# Reading the interface between a minibinder and MraZ

## The starting design and its site

The starting design was a helical minibinder of 90 residues, modelled against the transcriptional regulator MraZ from Bacteroidota.

Target sequence: MTTLLGEYAATLDVRGRFLFPVGLKNQLPEPERERFVINRGFETCLTLYPMKTWDPLFAKVNGLNEFDPKQREFKRAFLNGATYVEPDAAGRILLPPTLKLYAEMTKEIVLMASGDKIEIWDSNKYKQFFDSISSDALSDLGNQVLGGGSDPLKN

Starting binder sequence: SERAAIIAAQMNRFAQSWLMGVPLEQYTIAEQIAEARRLLRLGRRELRRAVREARRSGGAARARYEEEARRLRRLIWWMEFVLAYLESKQ

Predicted starting complex, target first:
């Protein structure tokens, strides 16, 4: 199943590891539980990709034109920070320190399912950003996002 | 602010749609460019507003506007790549 659901709290230990939530693990086919790629999100967050989701993205981004300065910069930002991660025997994943810094993570984190990938947020950042689109903002966002159906160009 | 949060979410959604290859394909490249440009104009306007409000503010209000500005700068940076890519395909 490629569409993931749910929102899961976790805690980083002193080494920067967190226990991968069982609720997310159980939604992944067994081959997809053993290795992931983690990289920078577009927000102040990280993205954790199952390999089946990652492989086509890698092909797209790796094929960008190196002679175009903007495409080269994007390719570097997206790929150079990307790291294979595997849960250890206890089911924990280590966050690379540079990515932890990028996402401004401290200790409490949230893993949020986002289609066929997972976003990892600092808990305070998550609360701060998503509280700012609570009842009133969500109503306005819904009109702009859903006013032409689920069309991103009608936003 | 509420408006800045809406624009940031729209920029994030656009960049995600481009990256994941879902559901921009029903639009021409020209239509995609026009929307990316519109979002960037709005995002840059909200960034300038957040910077001004931070300078006029202290304490928690200043911190909130500075955080809003950081979020907008990050999303604008990613959106500029997406726009440049789309323009290269025109």

Every structure and effect described here came from computational prediction, and none was measured.

The binder's first and third helices met a target loop bearing Phe42, Glu43 and Thr44, along with the helices nearby. From helix 1, Trp18 lay against target Lys60 and Phe74, Leu19 against target Phe42, Leu57 and Phe78, and Met20 against target Leu57 and Lys117. From helix 3, Arg71 formed a salt bridge with target Glu43, while Arg74 hydrogen-bonded to target Thr44 and the backbone of target Tyr102. Binder Leu75 and Trp78 also helped cover target Phe42.

Each step modified the running best, initially this design.

## Around the target's Phe42 loop

Step 1 introduced p.Arg13His + p.Leu19Gly + p.Arg74Trp, which on this prediction would make binding much weaker. The variant could not be placed reliably, so its contacts were unknown. Glycine removed a hydrophobic side chain and tends to loosen helices, while tryptophan lacks arginine's flexible reach. Either could have mattered.

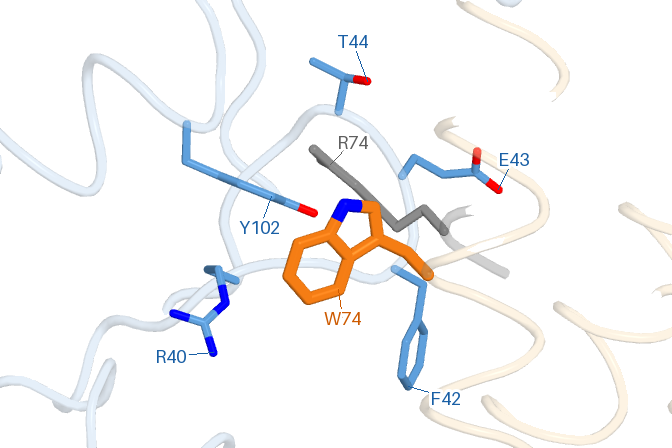
The p.Arg74Trp site, with the old side chain gray, the new one orange, and target residues including Phe42, Glu43, Thr44 and Tyr102 blue. Throughout, dashed lines are the polar contacts of just the one model drawn; only those that persist from model to model count as bonds in the text.

In step 2, p.Tyr27Ser + p.Leu75Glu + p.Phe81Met was a strongly affinity-reducing change for the modelled complex. Again, no dependable arrangement emerged. Binder Leu75 had rested against target Phe42 and Glu43, so glutamate plausibly put an unwelcome charge beside a nonpolar ring and another acid. Binder Phe81 had touched target Lys70, Glu73 and Phe74, and Tyr27 had no lasting partner, but the effects could not be separated.

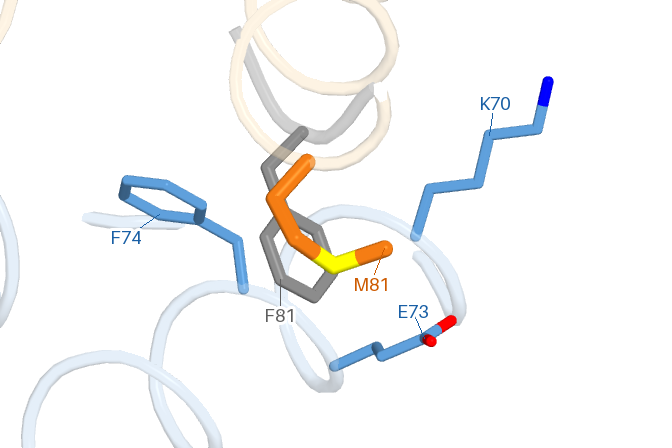
The p.Phe81Met site with target Lys70, Glu73 and Phe74.

All told, step 3's p.Met20Leu + p.Arg64Glu variant was predicted to bind more weakly. Binder Leu20 kept target Leu57 but lost target Lys117, perhaps because leucine reaches less far than methionine. Binder position 64 made no stable contact with either charge, although the reversal might still have contributed.

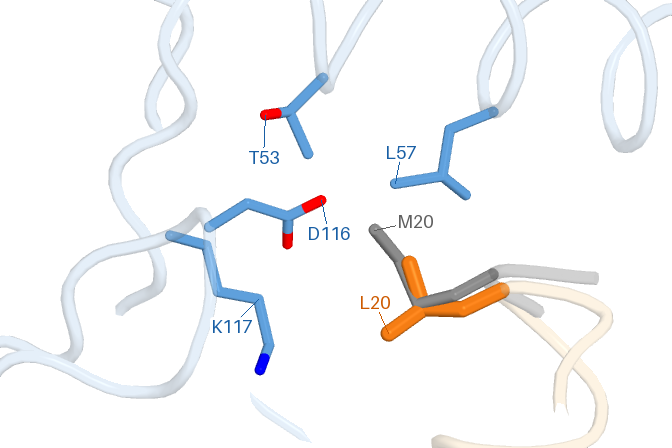
The p.Met20Leu site with target Thr53, Leu57, Asp116 and Lys117.

Step 4 built p.Arg74Val + p.Glu80Lys from the running best and gave the weaker predicted binder. Binder Val74 only grazed the surface that arginine had covered and hydrogen-bonded to, and Lys80 lost a faint contact with target Lys70. Binder Arg70 took over the bonds to target Thr44 and Tyr102, suggesting that Arg74's packing had mattered too.

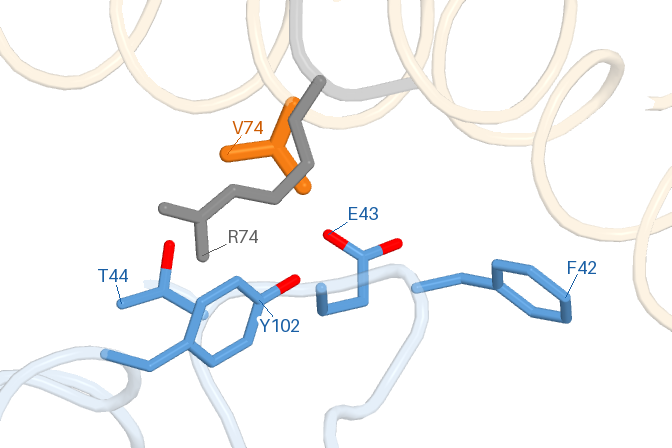
The p.Arg74Val site with target Phe42, Glu43, Thr44 and Tyr102.

## Along the binder's first helix

Step 5 tried p.Arg13His + p.Ala15Phe + p.Gly21Glu, which on this prediction would weaken binding. Binder Phe15 reached target Phe74 as well as Phe42, and Glu21 gained a salt bridge to target Lys60. However, binder Asn12 and Met20 lost their packing against target Glu43 and Lys117, respectively, and position 13 no longer brushed target Val145. The bulky ring may have disturbed its neighbours' fit.

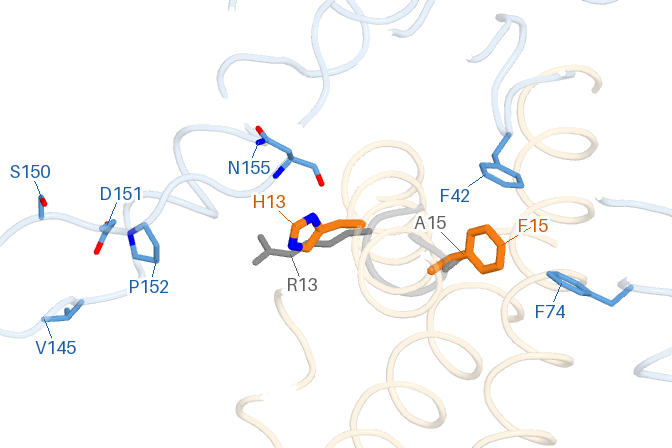
The p.Arg13His + p.Ala15Phe sites with target residues including Phe42, Phe74 and Val145.

For the modelled complex, step 6's p.Ala5Leu + p.Met20Phe + p.Arg71His was affinity-reducing. Binder Leu5 settled against target Ser132, but Phe20 kept only target Lys117, losing Leu57. Binder His71 hydrogen-bonded to target Glu43 in place of the salt bridge and no longer reached target Phe129. Histidine, shorter and usually neutral, may have been a poor replacement for arginine.

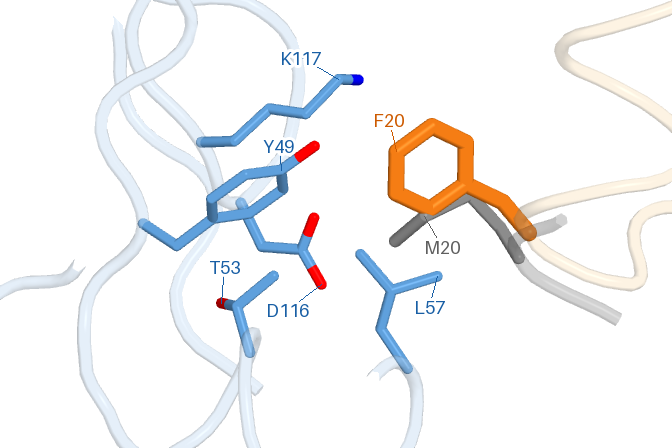
The p.Met20Phe site with target residues including Tyr49, Leu57 and Lys117.

Overall, step 7's p.Arg13Phe variant was expected to bind about as well as the running best. The ring lay against target Val145, which arginine had only skimmed, but this peripheral contact apparently added little. It was not kept.

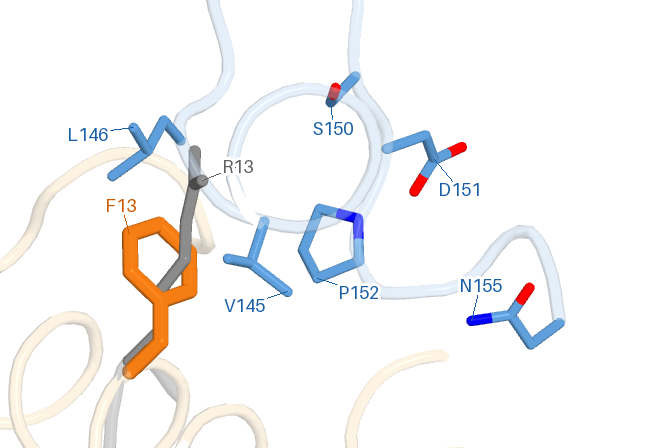
The p.Arg13Phe site with target residues including Val145, Leu146 and Pro152.

Built from the running best in step 8, p.Ser17Asn + p.Leu19Phe was computed to be the weaker binder. Binder position 17 stayed out of steady contact, and Phe19 retained leucine's partners. Yet binder Trp18 lost target Phe74, and Met20 lost target Leu57 and Lys117, suggesting that the larger ring displaced adjacent side chains.

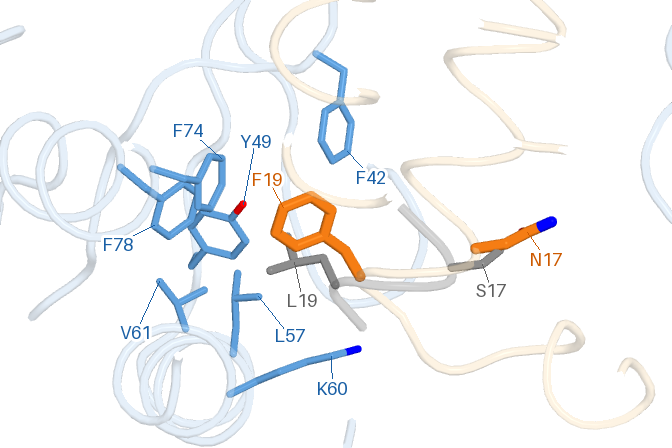
The p.Ser17Asn + p.Leu19Phe sites with target residues including Phe42, Leu57 and Phe78.

Step 9 made p.Trp18Asp alone, which on this prediction would make binding far weaker. The backbone hydrogen bond to target Lys60 survived, but packing against target Lys60 and Phe74 vanished and the binder shifted. Although an acid might seem a natural partner for lysine, this site apparently needed a broad ring against lysine's hydrocarbon stem and the nearby phenylalanine.

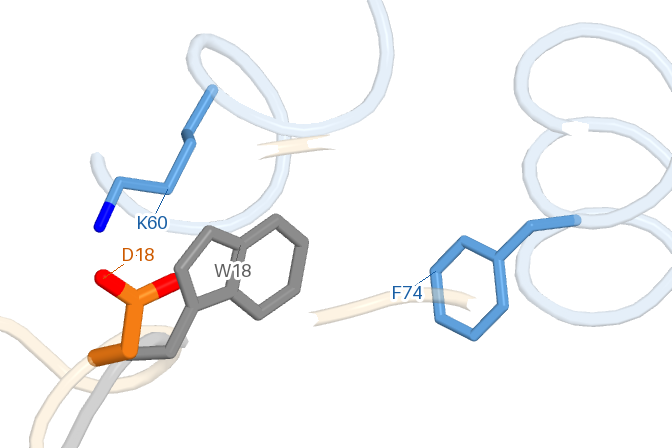
The p.Trp18Asp site with target Lys60 and Phe74.

## The third helix and the rim

In the modelled complex of step 10, p.Arg74Tyr + p.Trp78Tyr reduced affinity. Binder Tyr74 kept only target Phe42, giving up arginine's hydrogen bonds, while the smaller ring at binder position 78 held target Phe42 and Phe74 but lost Ala77. Either loss could explain the outcome.

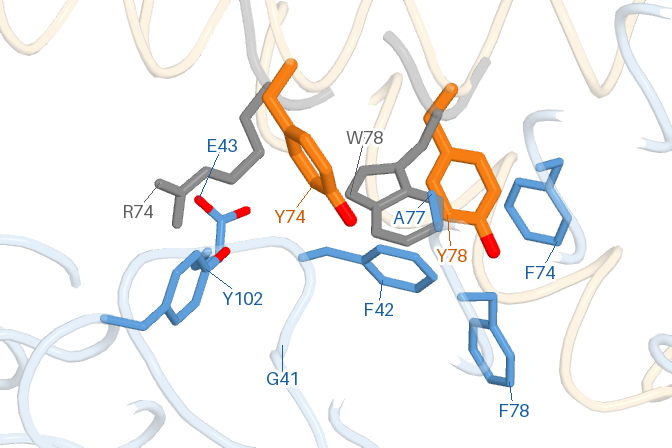
The p.Arg74Tyr + p.Trp78Tyr sites with target residues including Phe42, Phe74, Ala77 and Tyr102.

All told, step 11's p.Ile6His variant was predicted to bind much as before. Isoleucine had no regular partner, and histidine merely brushed target Asp136 and Asp140, consistent with a position outside the main interface.

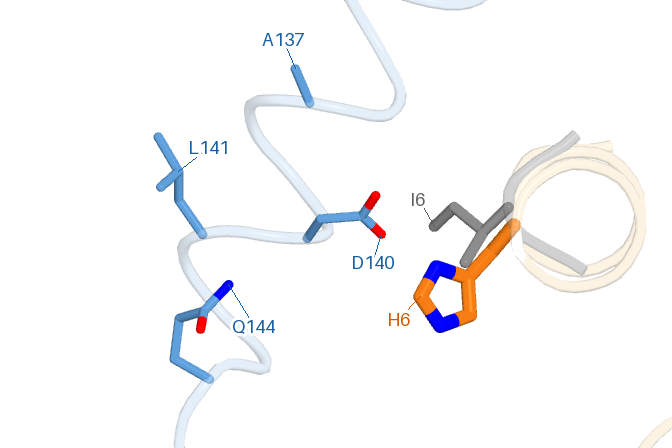
The p.Ile6His site with target Ala137, Asp140, Leu141 and Gln144.

Step 12 built p.Leu75Ile from the running best, and predicted binding was neither clearly stronger nor weaker. Isoleucine lost target Glu43 but still covered target Phe42, which was perhaps this position's main job. The starting design remained the running best.

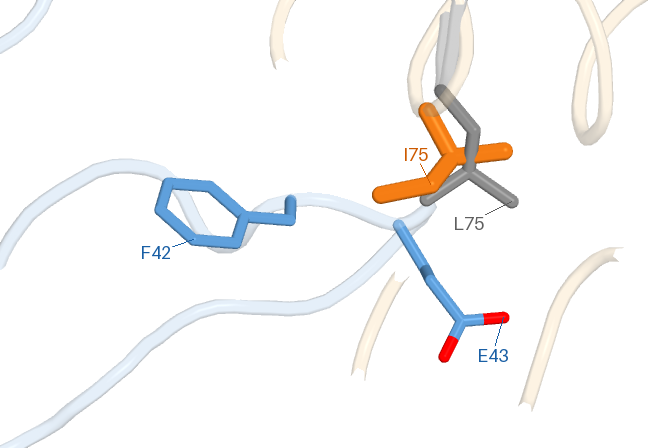
The p.Leu75Ile site with target Phe42 and Glu43.

Step 13 introduced p.Ala15Leu + p.Phe81Leu, which on this prediction would make binding stronger. Both positions kept their partners: target Phe42 for binder Leu15, and target Lys70, Glu73 and Phe74 for binder Leu81. Binder Val82 also gained target Phe74. Leucine may have filled position 15 without phenylalanine's crowding, or let helix 3 settle closer at position 81. Neither was tested alone, and the pair entered the running best together.

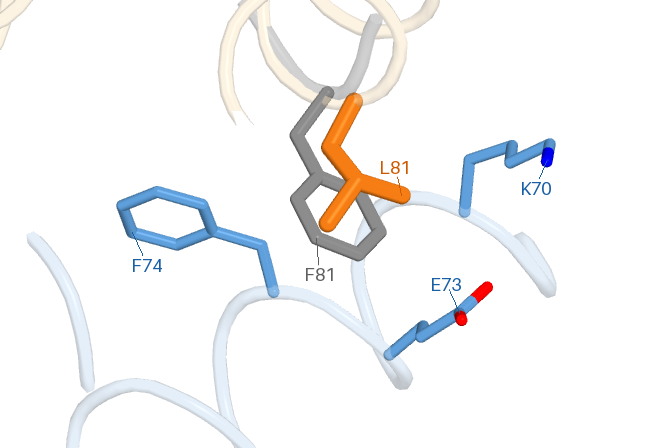
The p.Phe81Leu site with target Lys70, Glu73 and Phe74.

## The target's strands and C-terminal region

For the modelled complex, step 14's p.Gln16Trp was affinity-enhancing. Glutamine had touched target Phe42 and, in the running best, hydrogen-bonded to target Lys117. Tryptophan spread across target Phe42, Thr47, Tyr49 and Lys117, and this wider coverage probably outweighed the lost bond. The binder shifted, its Leu19 and Arg74 leaving target Phe42 as its Arg64 reached target Gln128. The substitution was carried forward.

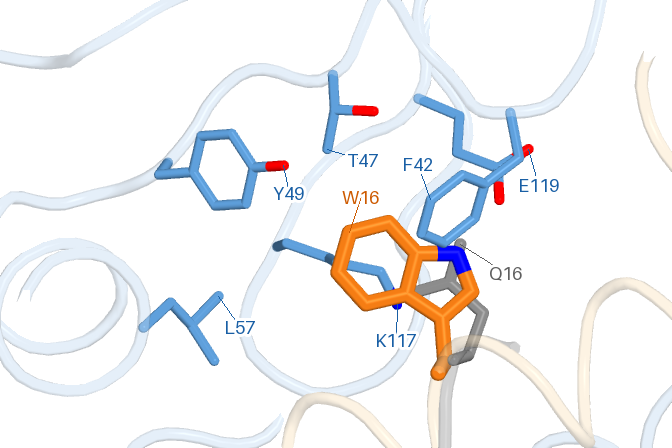
The p.Gln16Trp site with target residues including Phe42, Thr47, Tyr49 and Lys117.

On balance, step 15's p.Met20Tyr variant was expected to bind about the same. Unlike leucine and phenylalanine in earlier backgrounds, tyrosine kept both target Leu57 and Lys117. Its added hydrogen bond to target Asp116 brought no evident benefit, so binder Met20 stayed.

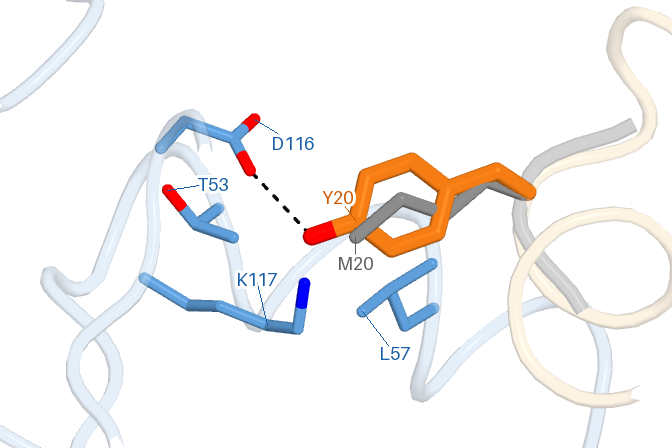
The p.Met20Tyr site with target Thr53, Leu57, Asp116 and Lys117.

Step 16 built p.Ile6Glu + p.Glu67Ala + p.Trp77Phe from the running best and gave the stronger predicted binder. Binder Glu67 had formed a salt bridge with target Lys125 and touched Phe129, but lay near target Glu104. Alanine simply rested against target Lys125, possibly relieving repulsion between the acids. Binder Phe77 kept target Glu73 and Ala77, while Glu6 found no steady partner. The binder shifted again, bringing its Phe14 and Ser17 against target Pro152 and its Pro23 against target Asp151. All three substitutions were kept, with their individual shares unresolved.

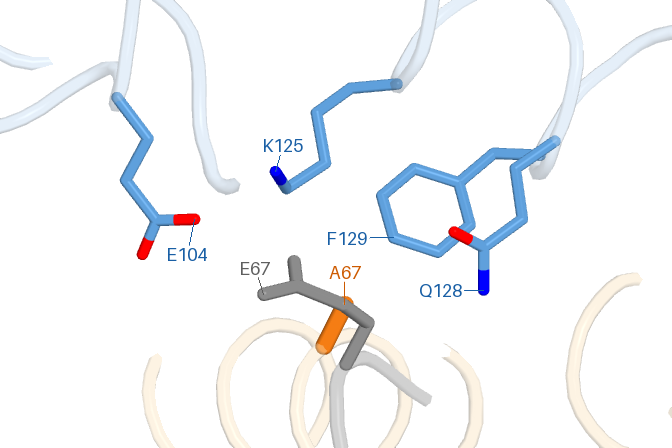
The p.Glu67Ala site with target Glu104, Lys125, Gln128 and Phe129.

## The whole interface

The best design overall carried p.Ile6Glu + p.Ala15Leu + p.Gln16Trp + p.Glu67Ala + p.Trp77Phe + p.Phe81Leu. Its interface was modelled confidently, and it was predicted to bind far better than the start.

Final binder sequence: SERAAEIAAQMNRFLWSWLMGVPLEQYTIAEQIAEARRLLRLGRRELRRAVREARRSGGAARARYEAEARRLRRLIFWMELVLAYLESKQ

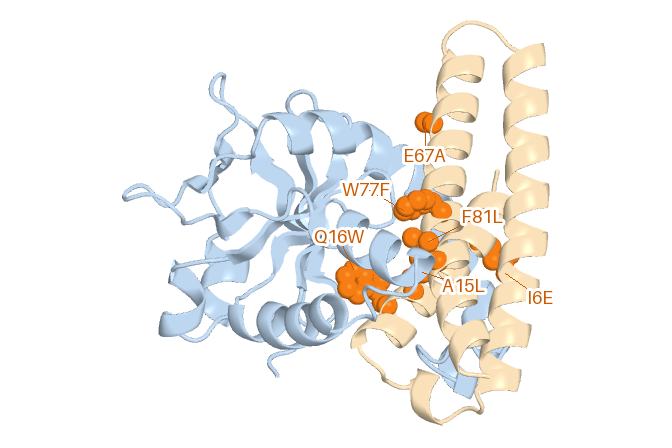
The final complex, with the target pale blue, the binder pale orange and side chains that differ from the start as orange spheres.

The predictions favored hydrophobic coverage of target Phe42, Phe74 and the adjacent strands. The clearest evidence supported tryptophan at binder positions 16 and 18, each tested alone. Around them, moderate aliphatic side chains suited binder positions 15, 19, 75 and 81, alongside Trp78 and a residue at 20 that spanned target Leu57 and Lys117. Combined substitutions suggested keeping binder Arg71 for target Glu43, keeping binder Arg74 for target Thr44 and Tyr102, and using a small neutral residue at binder position 67.

The predictions disfavored aspartate at binder position 18 and, less directly, an acid at 75, glycine at 19, phenylalanine at 15 or 19, and replacement of either arginine. Added contacts tended not to help when they lay at the rim or cost neighbouring residues their packing.